# Designing a nanobody against RecX

The target is regulatory protein RecX from Flaviflexus.

Target sequence: MKLTGEETPEELRKEARAIVMRQLAMMDRSRQQLIDAQTSRGVSEDLAMEMVDKFEKAGLVDDEKFAASLIRSRMAEKPISRRGLARDLDRKGISREIAEEALAEVSSDDERRAAFELARKKARSTEGLDYEVRRRRIYGALARRGFSPDQTMSAVRAVLDDNDDSSYYT

Starting nanobody, numbered sequentially along the chain: EVQLVESGGGLVQPGGSLRLSCVGSGRKLSDYRTGWYRQAPGQEPEFLARISKRGRIKYADSVKGRFTISRDLAKSTVYLQMDYLKPEDTAVYYCNALDFKTAETAWGQGTQVTVSS

All structures and binding effects here come from computed models of the complex, not from measurements.

## CDR1 and CDR2

Binder Ser52 and Arg54 both graze target Glu101, and Arg54 also grazes target Ala104. What does Ser52→Thr/Arg54→Ser do?

It gives a predicted gain and becomes the running best. Both new residues hydrogen-bond to Glu101, and Thr52 also rests against it, while binder Phe100 loses contact with target Glu64. Small hydroxyl side chains probably suit Glu101, though neither replacement can be credited alone.

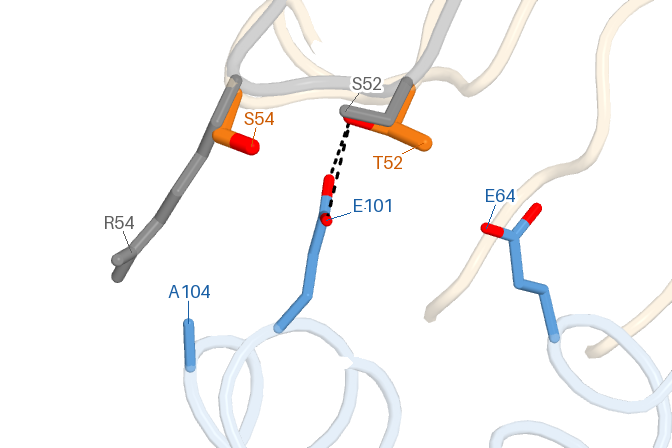
Ser52→Thr/Arg54→Ser, with old side chains gray, new ones orange, and target Glu64, Glu101 and Ala104 blue. These views use one predicted model apiece and draw its polar contacts as dashes; the text counts only contacts that most of the models share.

Binder Arg33 forms salt bridges with target Asp62 and Glu64, as binder Lys58 does with target Glu56. How does Arg33→Ile/Lys58→Ile fare?

The predicted loss is large, and the running best stands. No reliable binding arrangement emerges, plausibly because isoleucine leaves these acids without a positive partner.

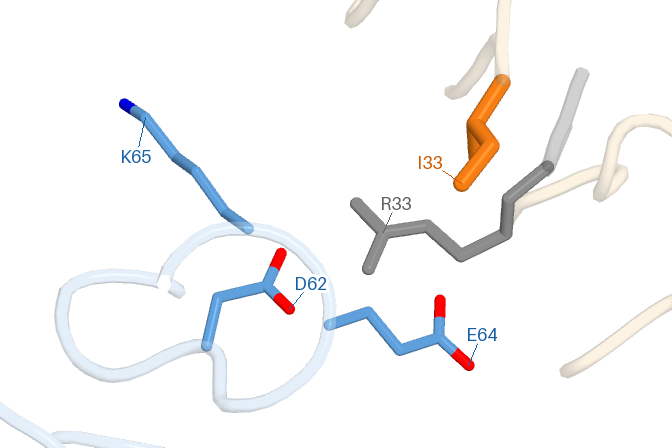
Arg33→Ile beside target Asp62, Glu64 and Lys65.

## Around target Asp62, Glu64 and Lys65

Binder Glu104 and Thr105, in CDR3, only brush target Lys65. What follows from Glu104→Lys/Thr105→Ile?

This step is predicted to boost binding, and both replacements are carried forward. Ile105 lies against Lys65, whereas Lys104 makes no consistent contact. Nonpolar packing along the target lysine may help, but the charge reversal could also contribute.

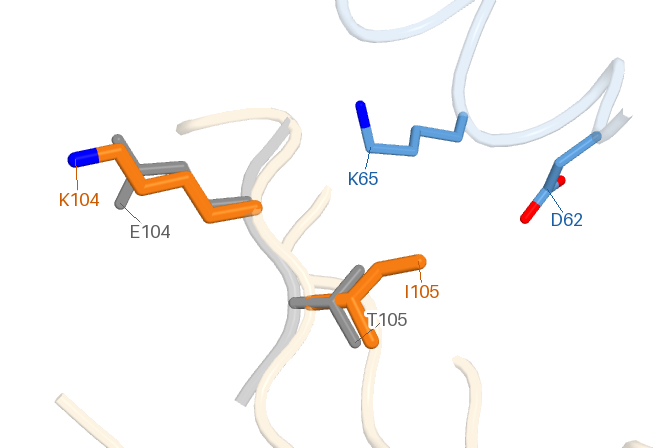
Glu104→Lys/Thr105→Ile near target Asp62 and Lys65.

With binder Ile105 now against target Lys65, what is the effect of Ile105→Gly?

The variant is much less likely to bind, by the model, and is dropped. Its placement on the target is uncertain. Glycine removes the side chain and may also make the CDR3 backbone too flexible.

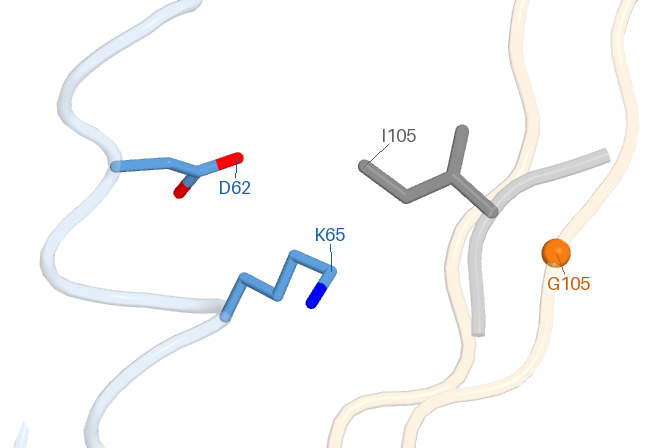
Ile105→Gly, overlaid on the earlier design's pose, with target Asp62 and Lys65.

What happens when Arg33→Gly alone replaces the binder's salt-bridge partner for target Asp62 and Glu64?

It is predicted to be strongly deleterious, so Arg33 stays. The model finds no convincing complex. This single replacement suggests that the arginine matters in its own right, probably through its charge pairing.

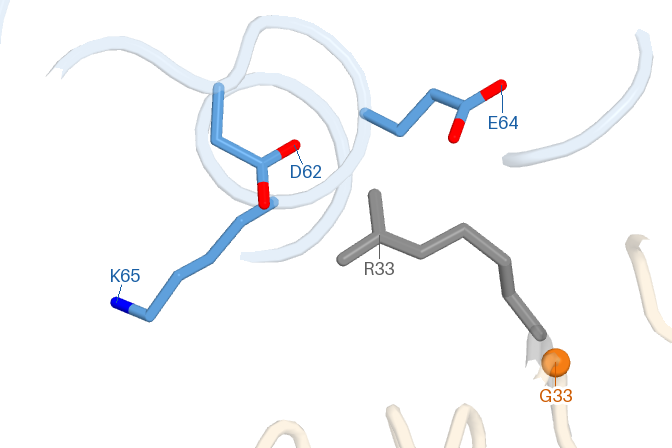
Arg33→Gly, overlaid on the earlier design's pose, with target Asp62, Glu64 and Lys65.

Binder Arg33 pairs with those same acids, while binder Arg56 leans on target Glu97 and forms a salt bridge with it. What about Arg33→Lys/Arg56→Gln?

A large predicted loss leaves the running best unchanged. Lys33 keeps the salt bridges and packs against Glu64, while Gln56 touches Glu97 without pairing charges. The lost charge at position 56 is a likely cause, though lysine may also be an imperfect substitute at 33.

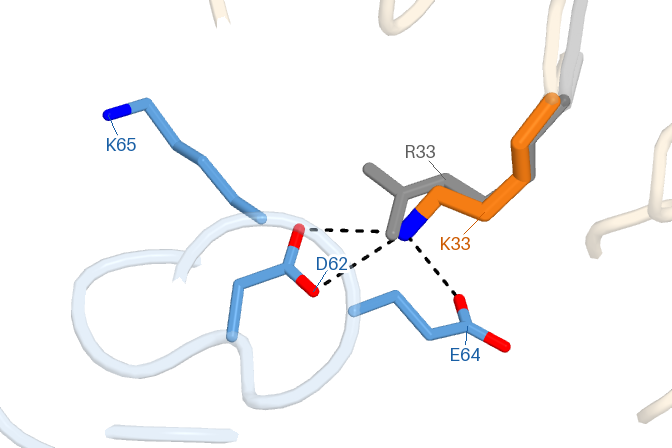
Arg33→Lys with target Asp62, Glu64 and Lys65.

## CDR2 and CDR3 along the target helices

Binder Lys53 makes a backbone hydrogen bond with target Glu101 and a salt bridge with target Glu105, and binder Thr102 skims target Arg72. How does Lys53→His/Thr102→Lys turn out?

The pair is predicted to diminish binding sharply and is set aside. With no dependable structure, the cause is open: mostly uncharged histidine may pair poorly with Glu105, or Lys102 may repel Arg72.

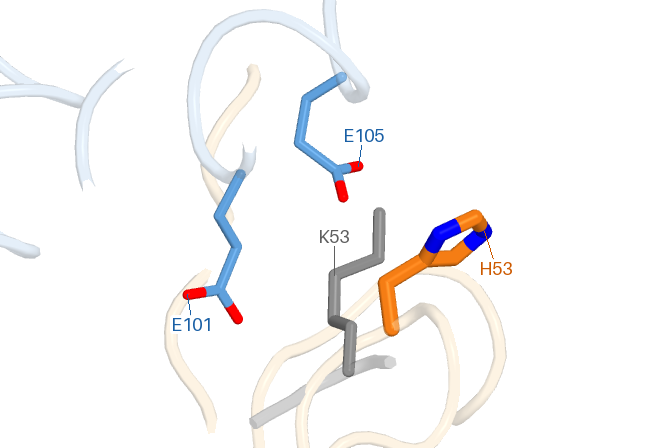
Lys53→His beside target Glu101 and Glu105.

Binder Leu98 sits against target Glu64 and Lys65. What does Leu98→Val do?

Although chemically conservative, it is predicted to be very harmful and is not kept. The model cannot place the binder reliably. Valine is shorter and branches nearer the backbone, so it may not fill the same space.

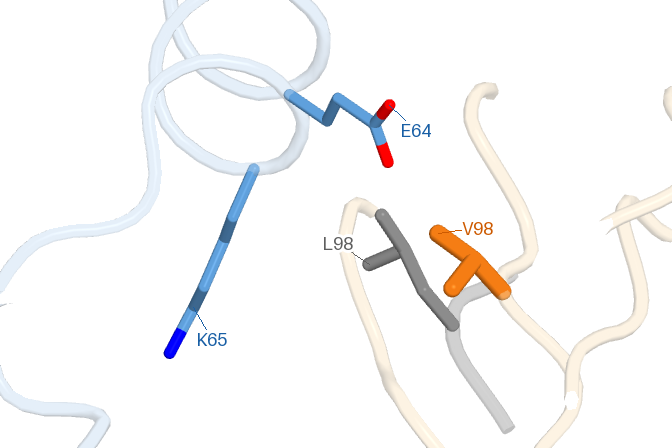
Leu98→Val with target Glu64 and Lys65.

What comes of Lys53→Asn, at the binder residue that bonds to target Glu101 and Glu105?

The result is a predicted loss, and Lys53 remains. Asn53 makes only glancing contact with those glutamates, which suggests that lysine's reach and positive charge are useful here.

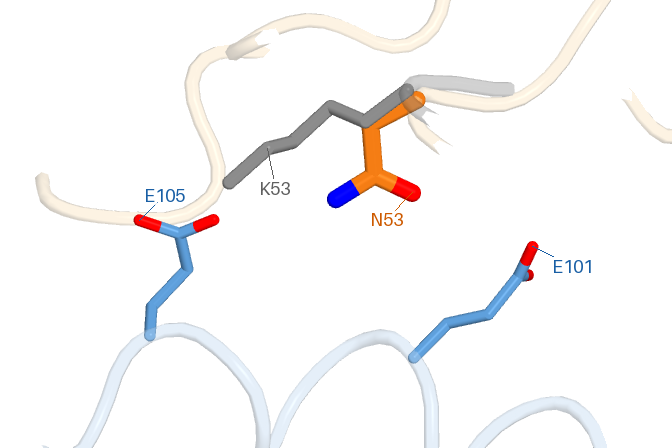
Lys53→Asn beside target Glu101 and Glu105.

Binder Ala103 nestles against target Ala68 and Ser69 and makes a backbone hydrogen bond with target Lys65. Given binder Arg33's bridges to target Asp62 and Glu64, how does Arg33→Val/Ala103→Thr fare?

By the model, binding becomes far less likely, and neither replacement is retained. No trustworthy arrangement is found. Losing Arg33 could be explanation enough, so the step says little about threonine at 103.

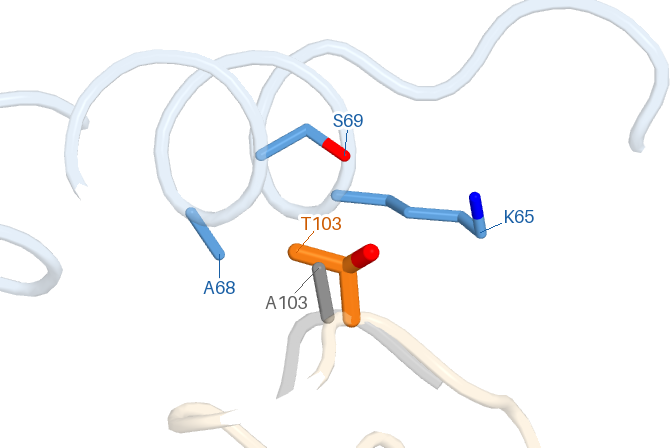
Ala103→Thr, overlaid on the earlier design's pose, with target Lys65, Ala68 and Ser69.

Binder Phe100 contacts target Ala102 and Glu105, and binder Ile105 contacts target Lys65. What is the effect of Phe100→Leu/Ile105→Asn?

It is predicted to be roughly neutral, and the running best stands. Leu100 keeps only Glu105, Asn105 scarcely reaches Lys65, and binder Leu98 loses its contact with target Glu64. These thinner contacts do not explain why the prediction holds up.

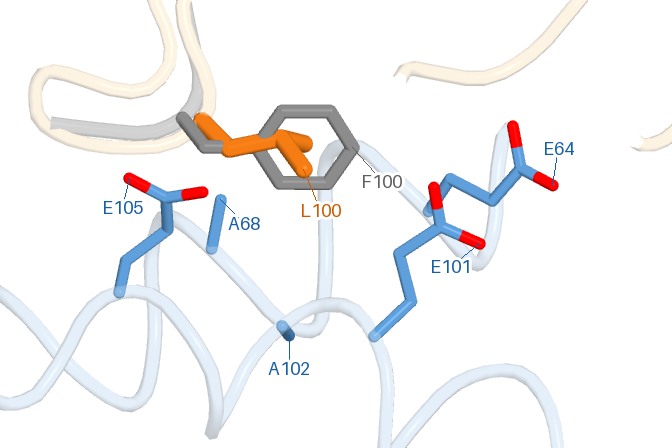
Phe100→Leu among target Glu64, Ala68, Glu101, Ala102 and Glu105.

What does Leu98→Asp do where the binder's leucine meets target Glu64 and Lys65?

It brings a large predicted loss and is discarded. The modelled complex is unreliable. Aspartate may repel Glu64, but since valine also fares badly, leucine's size and shape probably matter too.

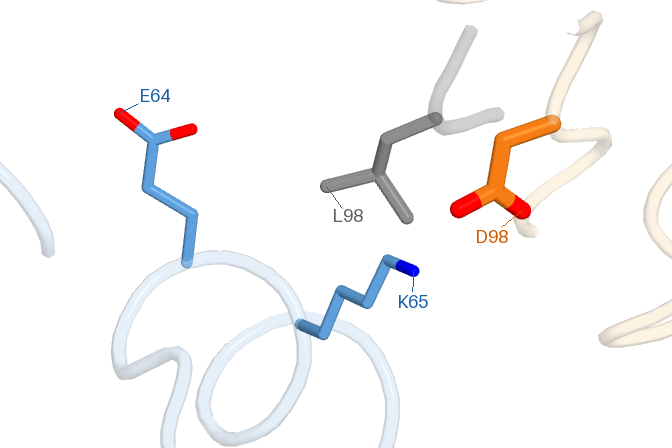
Leu98→Asp with target Glu64 and Lys65.

Binder Lys58 pairs with target Glu56, and binder Phe100 rests on target Ala102 and Glu105. How does Lys58→Met/Phe100→Thr turn out?

It is predicted to be highly deleterious and goes no further. No clear binding mode appears. The lost salt bridge, the lost ring or both could be responsible.

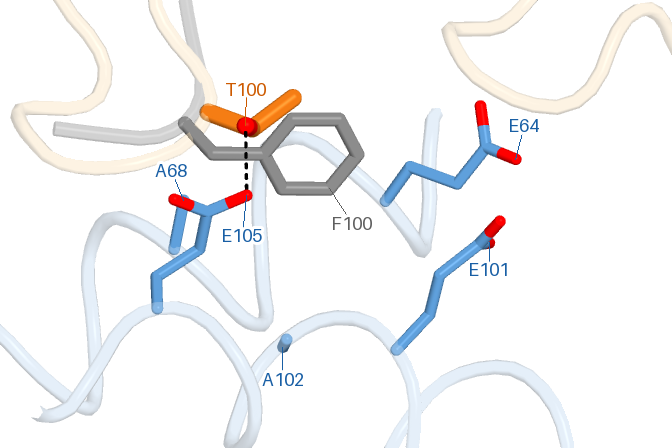
Phe100→Thr among target Glu64, Ala68, Glu101, Ala102 and Glu105.

What follows from Phe100→Tyr, at the binder ring that lies on target Ala102 and Glu105?

This replacement is predicted to be beneficial and joins the running best. Tyr100 keeps those contacts and adds target Glu101, while binder Arg50 now packs against target Glu64. A ring with a polar tip plausibly suits this glutamate-lined surface.

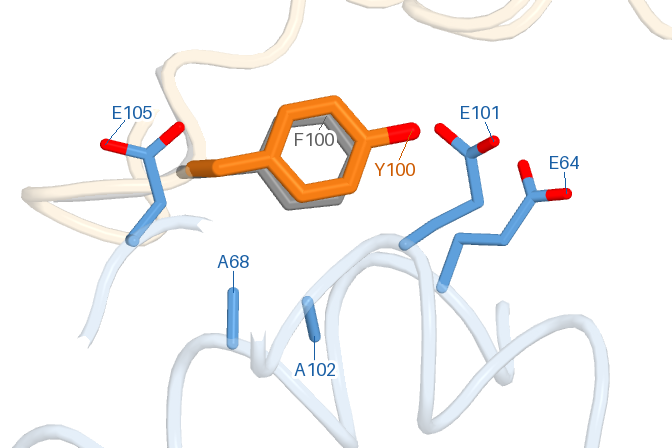
Phe100→Tyr among target Glu64, Ala68, Glu101, Ala102 and Glu105.

Binder Arg50 both packs and pairs charges with target Glu64, and binder Tyr100 covers target Glu101, Ala102 and Glu105. What about Arg50→Lys/Tyr100→Pro?

The step is predicted to be harmless but no improvement, so it is not adopted. Lys50 keeps the salt bridge, and Pro100 touches only Glu105. Binder Lys53 and Ser54 lose their backbone hydrogen bonds with Glu101, but binder Thr52 gains a hydrogen bond to it, and binder Arg56 gains salt bridges to Glu64 and Glu101. This rearrangement may offset the lost packing.

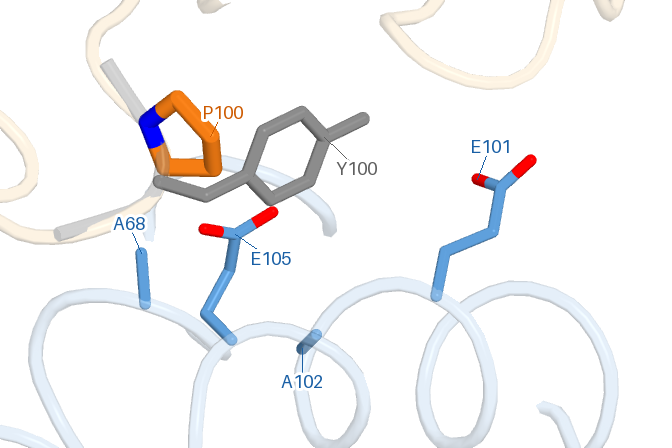
Tyr100→Pro with target Ala68, Glu101, Ala102 and Glu105.

Binder Lys53 and Tyr100 both engage target Glu101 and Glu105, and Tyr100 also meets target Ala102. What does Lys53→Trp/Tyr100→Asn do?

It is predicted to diminish binding greatly, and the running best is unchanged. The binder has no well-defined position. Losing the lysine's charge fits the other results at 53, though tryptophan's bulk or the missing tyrosine may add to the damage.

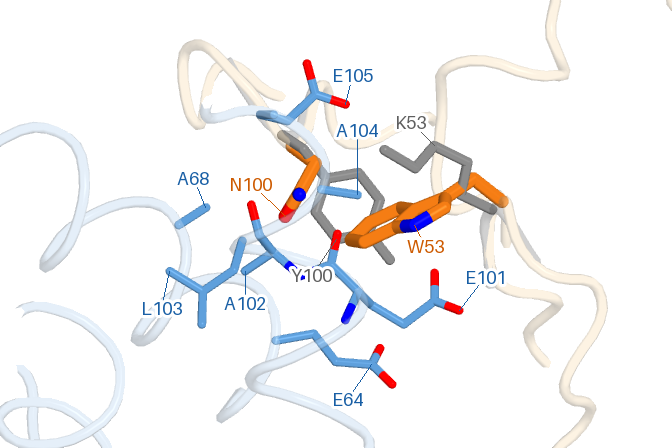
Lys53→Trp/Tyr100→Asn, overlaid on the earlier design's pose, with target residues including Glu101, Ala102 and Glu105.

How does Ile105→Val fare where the binder's isoleucine lies along target Lys65?

Predicted binding is about the same, and Ile105 stays. Val105 still packs against Lys65, so isoleucine's extra carbon seems dispensable.

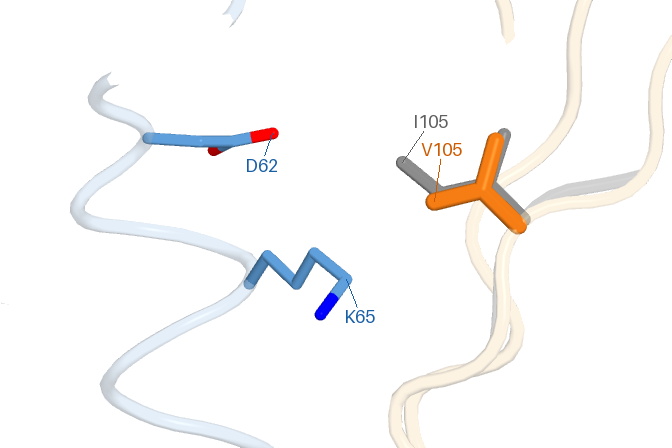
Ile105→Val near target Asp62 and Lys65.

## The whole interface

The best design overall carries Ser52→Thr/Arg54→Ser/Phe100→Tyr/Glu104→Lys/Thr105→Ile. By the model, it is far more likely to bind than the starting nanobody, and its interface is predicted with confidence.

Final sequence: EVQLVESGGGLVQPGGSLRLSCVGSGRKLSDYRTGWYRQAPGQEPEFLARITKSGRIKYADSVKGRFTISRDLAKSTVYLQMDYLKPEDTAVYYCNALDYKTAKIAWGQGTQVTVSS

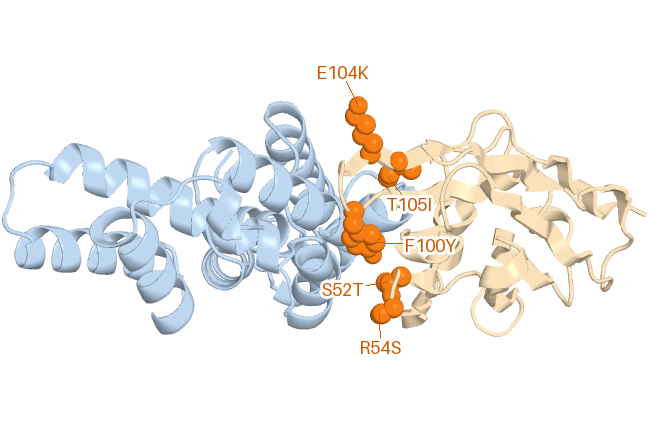
The final complex, with the target pale blue, the binder pale orange, and side chains that differ from the start as orange spheres.

The predictions favor positive binder side chains facing this largely acidic site: Arg33 at target Asp62 and Glu64, and Lys53 at target Glu105. Binder Arg56 at target Glu97 and binder Lys58 at target Glu56 also look worth keeping, although that evidence comes from paired replacements. At binder position 50, either arginine or lysine reaches target Glu64.

Around these charges, the predictions favor small hydroxyl residues at binder positions 52 and 54 beside target Glu101, leucine at 98, and isoleucine or valine at 105 against target Lys65. Binder position 100 does best with tyrosine, though leucine and proline are tolerated in the pairs tried. The models argue against removing the positive charges that meet the target's acids, shortening Leu98 or making it acidic, and placing glycine at binder position 105.